Client: How does a nanobody grip beta strands where nonpolar side chains lie among charges and backbone hydrogen-bonding groups? My target is the chaperone NapD from Alphaproteobacteria.

Target: MNSSVHIASLVVQCRPEKLGQVQTAIAAEPGTEIHAADPAGKLVVVVETATEGAITDLSFRLGHTDGVLSCNLVYHAVDDGEAAPFQGSSA

Starting nanobody: QVKLEESGGGLVQAGGSLRLSCAASGSTVSELVMGWFRQAPGKEREFVADIIGKRGYTYYADSVKGRFTIYRDNYKNTVYLQMNSLKPEDTAVYYCNANDLLRQEQYWGQGTQVTVSS

The predicted pose of the binder on its target:
Amino acid sequence: MNSSVHIASLVVQCRPEKLGQVQTAIAAEPGTEIHAADPAGKLVVVVETATEGAITDLSFRLGHTDGVLSCNLVYHAVDDGEAAPFQGSSA
Amino acid sequence: QVKLEESGGGLVQAGGSLRLSCAASGSTVSELVMGWFRQAPGKEREFVADIIGKRGYTYYADSVKGRFTIYRDNYKNTVYLQMNSLKPEDTAVYYCNANDLLRQEQYWGQGTQVTVSS
Repeated sequence: MNSSVHIASLVVQCRPEKLGQVQTAIAAEPGTEIHAADPAGKLVVVVETATEGAITDLSFRLGHTDGVLSCNLVYHAVDDGEAAPFQGSSA
Repeated sequence: QVKLEESGGGLVQAGGSLRLSCAASGSTVSELVMGWFRQAPGKEREFVADIIGKRGYTYYADSVKGRFTIYRDNYKNTVYLQMNSLKPEDTAVYYCNANDLLRQEQYWGQGTQVTVSS
């Protein structure tokens, strides 16, 4: 069974006056970090998950957070955890 | 304005090792997606590795997994690529890349030549 590691970045736009509340909500999410933010209410959130579906679920939850105007996936990398490379050698 | 300065390229025999460095100025490397790309003669530039987030999550191209390690030193504001078990097919110009996702801007270094002899 392959284990996967998903690393994703979400760009969150929120109302500037809600930035602190939105940062708190993001910090409460497992596997997340605020990678960058500005006072205008734009945040870059990096998340590590075991599945692609967890990224979708997070995006939905952040999109429904009070003060959030949009939440868009902008980076997604998958490490499939493939078994160690076969070292077949005819030599 | 982010500026990137690469170093550490050179000639090495197959099976050998090199460490590339990318010193950044104008922004903090932990706030950027820092990465390495490479371009062999006659080929398109291809992704090698990147590092993202304050926790330093890493991702590698399949062709280099297990042989290359990307890491950074936030104190020196520098990103490294440790290249082990080098193969002739690793021969390329290696470019440091910084991607500022907040501002949607990318920056590139000038490149450093890596040549792996058989």

Consultant: It has to cover greasy surface without stranding polar groups. Every structure and binding effect here is predicted rather than measured. Numbering is sequential along each chain, and each mutant is compared with the reference, the best design so far.

Client: What about changing the binder's Leu32 to Gln and Leu102 to Glu?

Consultant: That ranks worse. Leu32 only grazes target His35, but Leu102 lies against target Ala36, Ala37, Lys42 and Val44. The mutant has no reliable placement. Charge may suit that largely nonpolar patch poorly, though neither mutation is isolated.

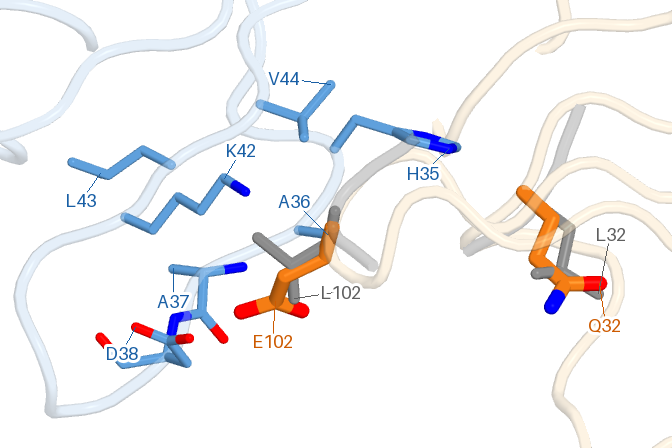
Leu32 to Gln and Leu102 to Glu, overlaid on the reference pose near target His35 and Val44, with old side chains gray, new ones orange and target residues blue. Dashes in these pictures mark polar contacts in a single prediction; only those that persist from model to model count as bonds in the text.

Client: Lys54 to Tyr with Leu102 to Asp?

Consultant: The pair is predicted to weaken binding. Lys54 normally touches target His35 and makes a backbone hydrogen bond to target Glu33. The new pose is uncertain; an acid at 102 is again a suspect, but so is the tyrosine.

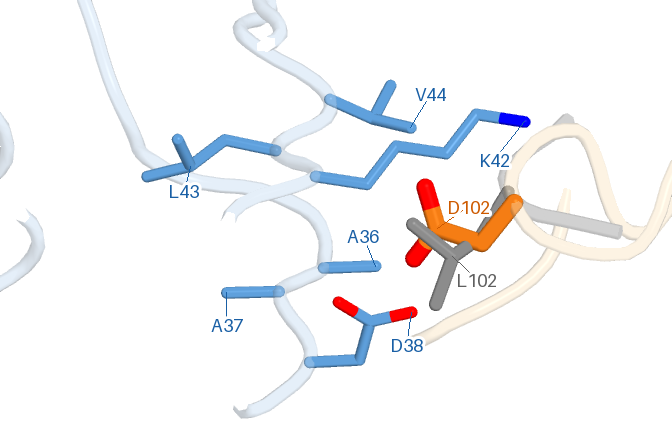
Leu102 to Asp, overlaid on the reference pose near target Ala36, Lys42 and Val44.

Client: Asn99 to Arg and Leu101 to Phe?

Consultant: This mutant ranks better and becomes the reference. In CDR3, Leu101 meets only target Val44, while Phe also reaches Ser9, Val74 and Tyr75. Asn99 lacks a steady partner, and Arg brushes target Tyr75, Ser90 and Ala91. The ring's broader coverage plausibly helps, though either mutation could contribute.

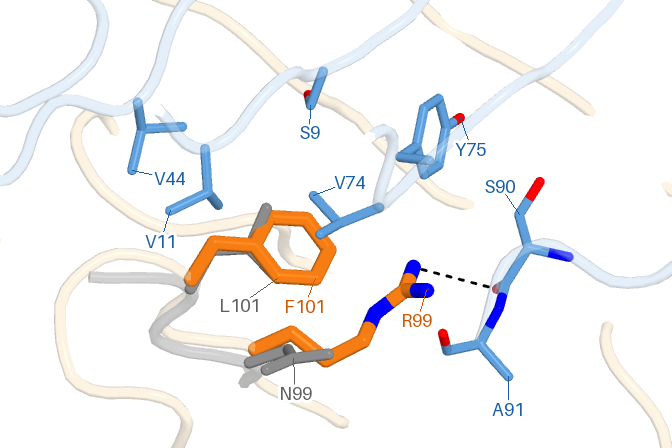
Asn99 to Arg and Leu101 to Phe, with target Val44, Val74 and Tyr75.

Client: Asp50 to Trp?

Consultant: It ranks far worse. Asp50, in CDR2, hydrogen-bonds to target Tyr75. The bulky indole probably cannot replace that small acceptor, and no dependable pose emerges.

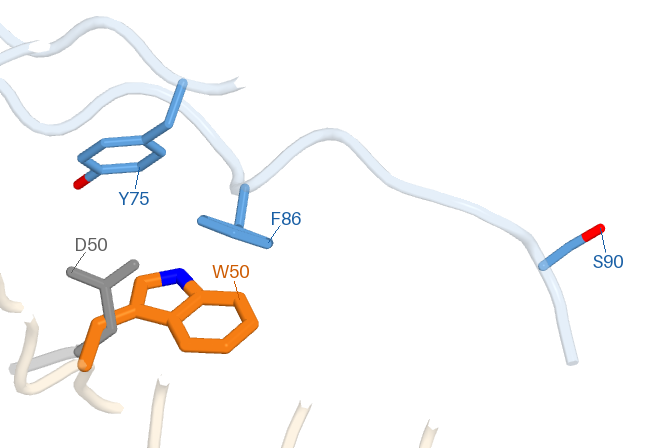
Asp50 to Trp beside target Tyr75 and Phe86.

Client: Leu32 to His with Arg99 to Val?

Consultant: Together they are predicted to diminish binding. Position 32 still skims target His35, while Val99 trades arginine's light contacts for packing against target Phe86. The contacts do not explain the loss.

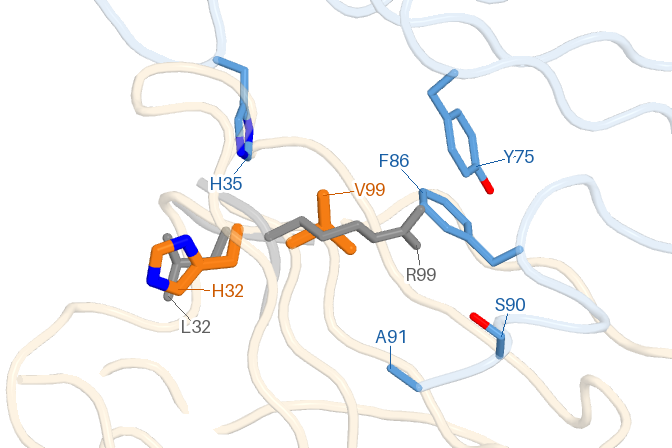
Leu32 to His and Arg99 to Val, with target His35, Tyr75 and Phe86.

Client: Asp50 to Leu and Tyr59 to Thr?

Consultant: These rank far worse. Leucine cannot keep the hydrogen bond to target Tyr75, and threonine lacks the ring that rests on target Ala77. With the pose unresolved, either loss may matter.

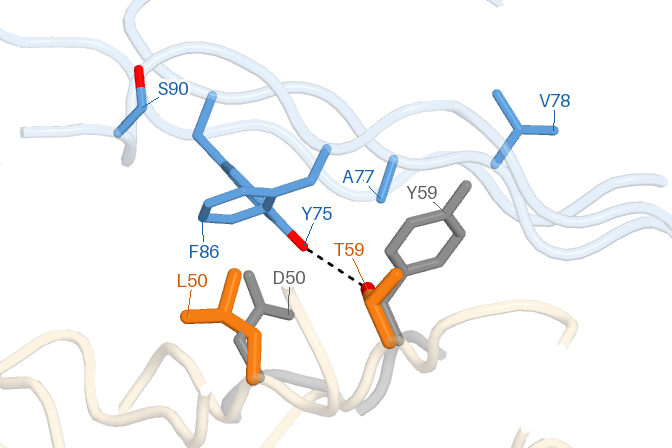
Asp50 to Leu and Tyr59 to Thr near target Tyr75 and Ala77.

Client: Asp50 to Val alone?

Consultant: It is predicted to weaken binding. The placement is unreliable, but valine is close to aspartate in size, suggesting that the polar link to target Tyr75 matters beyond simple fit.

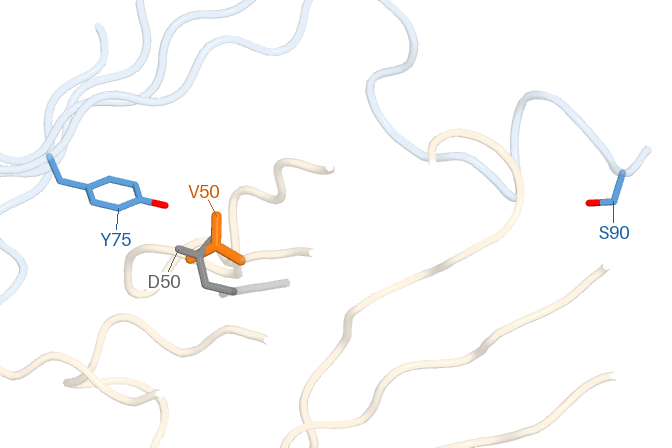
Asp50 to Val, with target Tyr75 and Ser90.

Client: Gln104 to Glu?

Consultant: This is predicted to strengthen binding and is carried forward. Glutamine hardly reaches target Lys42, whereas glutamate forms a salt bridge with it as the pose shifts. Adding a complementary charge at nearly constant size is the likely benefit.

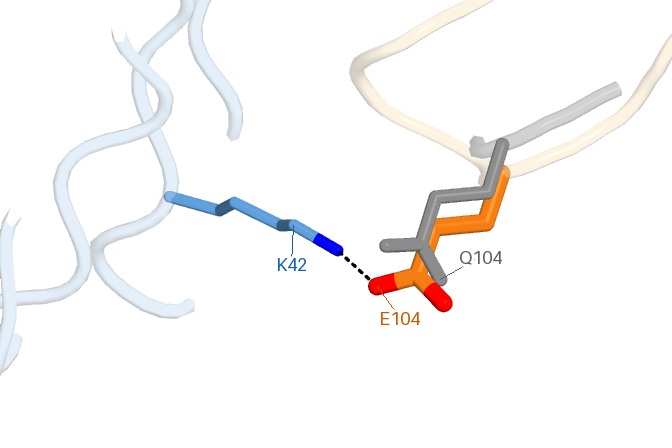
Gln104 to Glu beside target Lys42.

Client: Glu31 to Ile?

Consultant: It ranks far better, giving a new reference. Glu31, in CDR1, has by now only a glancing contact with target His35; Ile31 makes a backbone hydrogen bond there. The pose shifts, bringing binder Leu32 against target His35 and Val46, and binder Val33 against target Tyr75. Meanwhile, binder Ser30 loses its backbone bond to His35, and binder Ile52 and Lys54 lose packing against Val46 and His35, respectively. Since the new bond uses backbone, isoleucine may act indirectly, by reseating the loop.

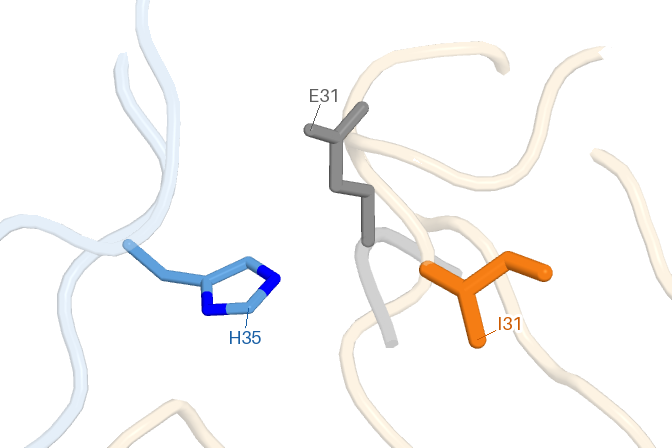
Glu31 to Ile beside target His35.

Client: Ser30 to Thr with Phe101 to Asp?

Consultant: The combination is predicted to diminish binding sharply. In a shifted pose, Thr30 firms up serine's faint contact with target Ala36. Asp101 loses the ring's contact with target Tyr75 and sits against target Val44 and Val74, where a carboxylate probably sheds water without compensation.

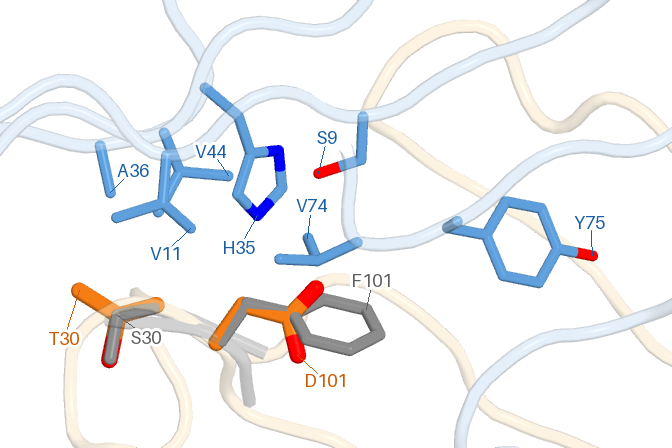
Ser30 to Thr and Phe101 to Asp, with target Ala36, Val44 and Val74.

Client: Gly53 to Arg and Tyr57 to Glu?

Consultant: That mutant ranks far worse. Gly53 sits at the fringe of target Glu33 and His35, while Tyr57 covers target Ile7, Val46 and Glu48 and hydrogen-bonds to the last. Arginine might crowd the loop and glutamate might repel Glu48, but there is no trustworthy pose to check.

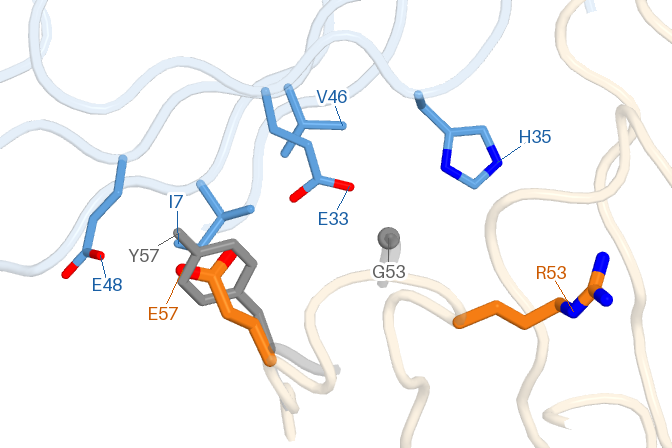
Gly53 to Arg and Tyr57 to Glu, overlaid on the reference pose near target Glu33 and Glu48.

Client: Tyr59 to Met?

Consultant: It ranks about the same, so the reference stays. Methionine keeps tyrosine's contacts with target Ala77, Val78 and Asp79 and adds Ile7, suggesting that a flexible chain can replace this ring.

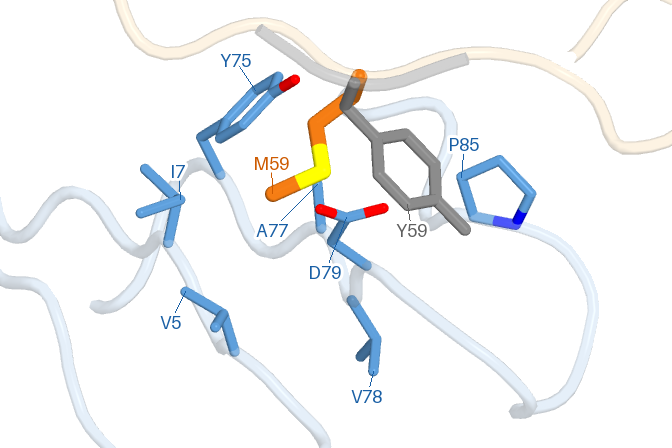
Tyr59 to Met near target Ile7, Ala77, Val78 and Asp79.

Client: Leu102 to Phe and Glu104 to Leu?

Consultant: They are predicted to weaken binding greatly. Phe102 keeps leucine's partners and its backbone bond to target Lys42, but Leu104 gives up the salt bridge and finds no stable contact. The lost charge is a likely cause, although the larger ring may also fit poorly.

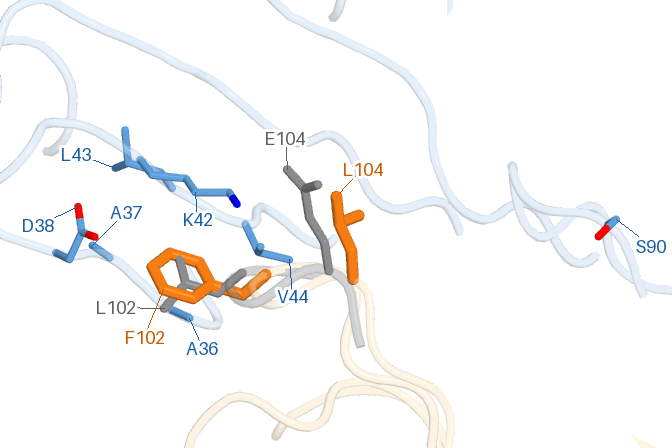
Leu102 to Phe and Glu104 to Leu, with target Asp38, Lys42 and Val44.

Client: Val33 to Ile?

Consultant: Predicted binding is essentially unchanged, and valine stays. Both lean on target Tyr75, so the extra carbon seems to add little.

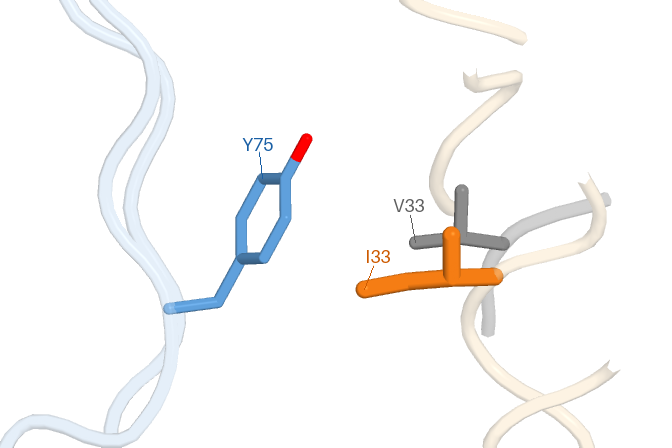
Val33 to Ile beside target Tyr75.

Client: Val29 to Gln?

Consultant: It ranks about level and is not kept. Either residue merely brushes target His35, consistent with a peripheral position.

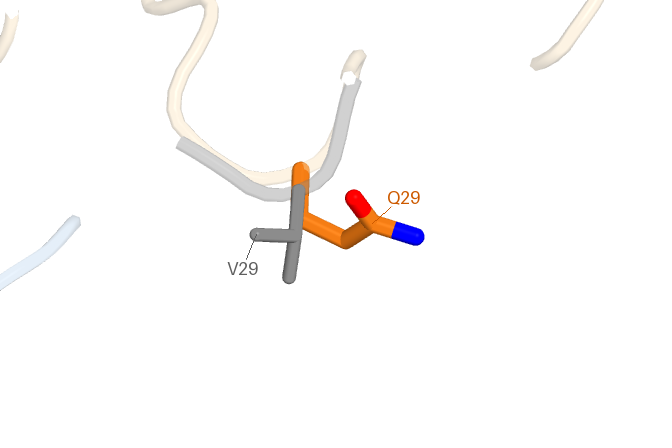
Val29 to Gln, with no target residue close enough to draw.

Client: Leu32 to Ile?

Consultant: This ranks far worse. Both isomers contact target His35 and Val46. Binder Lys54 loses a hydrogen bond to His35, but that also happens with the neutral Tyr59 to Met. The contacts leave the drop unexplained; branching next to the backbone may strain the loop.

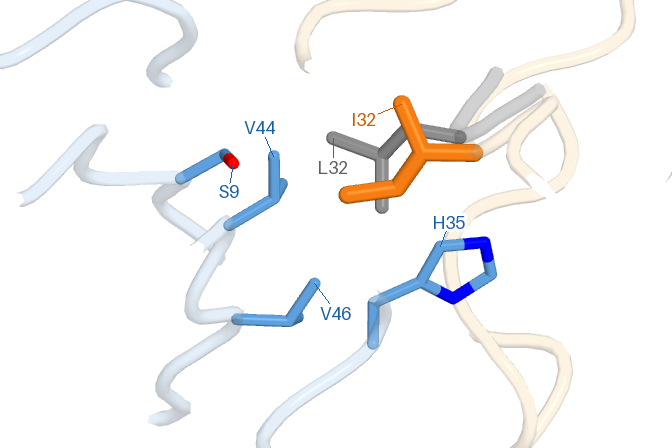
Leu32 to Ile near target His35 and Val46.

Client: Asp50 to Thr?

Consultant: It is predicted to diminish binding greatly. The hydrogen bond to target Tyr75 gives way to a marginal contact. A hydroxyl apparently cannot match the carboxylate's reach or charge.

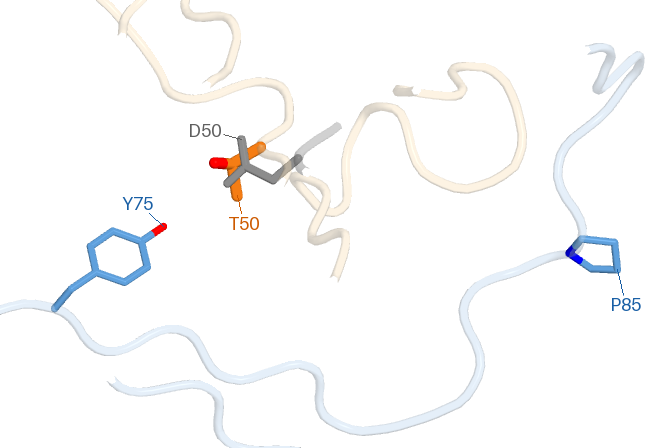
Asp50 to Thr, with target Tyr75 and Pro85.

Client: Leu32 to Ala?

Consultant: The ranking hardly moves, and leucine stays. Alanine keeps contact with target His35 but loses Val46. That packing therefore looks dispensable, and isoleucine's problem is more likely its shape.

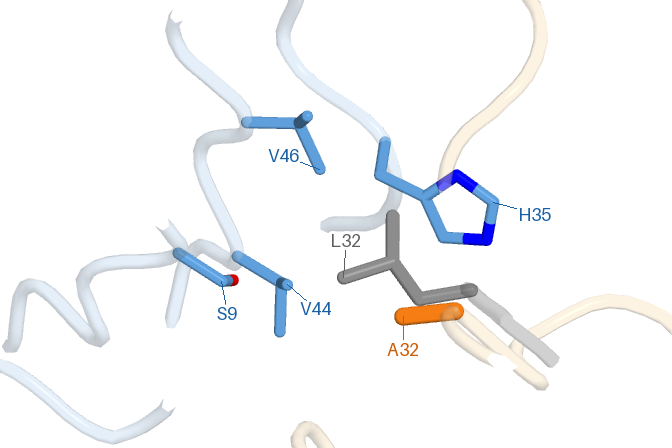
Leu32 to Ala near target His35 and Val46.

Client: Phe101 to Leu?

Consultant: The reversion ranks far worse. Phenylalanine spans target Val74 and Tyr75, whereas leucine holds only Val74 and the pose shifts. Because binder Arg99 remains, this isolates the value of the ring in the present reference.

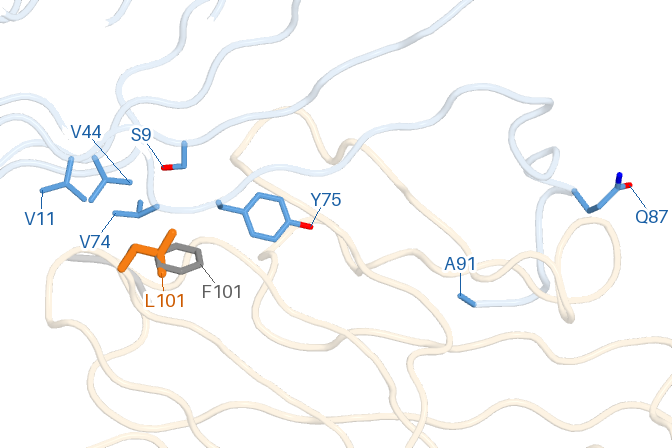
Phe101 to Leu, with target Val74 and Tyr75.

Client: Which design is best overall?

Consultant: The one carrying Glu31 to Ile, Asn99 to Arg, Leu101 to Phe and Gln104 to Glu. It ranks far better than the start, and its interface is predicted with confidence.

Final nanobody: QVKLEESGGGLVQAGGSLRLSCAASGSTVSILVMGWFRQAPGKEREFVADIIGKRGYTYYADSVKGRFTIYRDNYKNTVYLQMNSLKPEDTAVYYCNARDFLREEQYWGQGTQVTVSS

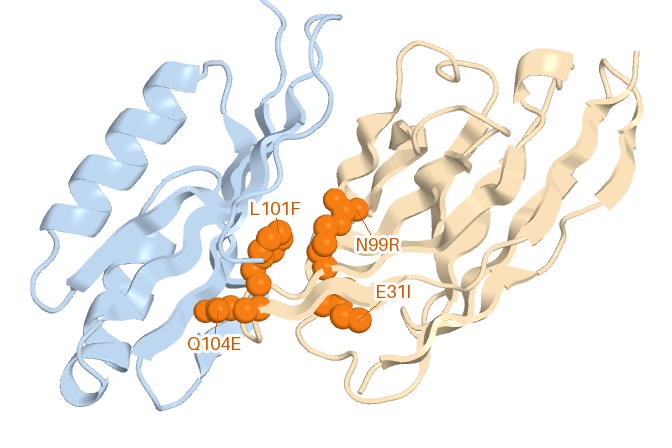
The final complex, with the target pale blue, the binder pale orange and side chains that differ from the start as orange spheres.

Client: So what does NapD want from a binder?

Consultant: The predictions favor nonpolar coverage with well-placed acids. Around target Tyr75, they favor an aromatic ring at binder position 101 and a hydrogen-bonding Asp50. At target Lys42, they favor binder Glu104 for the salt bridge, with Leu102 covering the neighboring patch. Near target His35, they prefer Ile to Glu at binder position 31. Binder Lys54 and Tyr57 add hydrogen bonds, and framework Lys65 pairs with target Asp79, though these three, like Leu102, are never tested alone.

The binder tolerates Gln29, Ala32, Ile33 and Met59 without gain. The predictions argue against replacing Asp50, removing the ring at 101 or putting isoleucine at 32. Less certainly, since the evidence comes from paired mutations, they disfavor acids at 57, 101 and 102, where the binder meets largely nonpolar surface.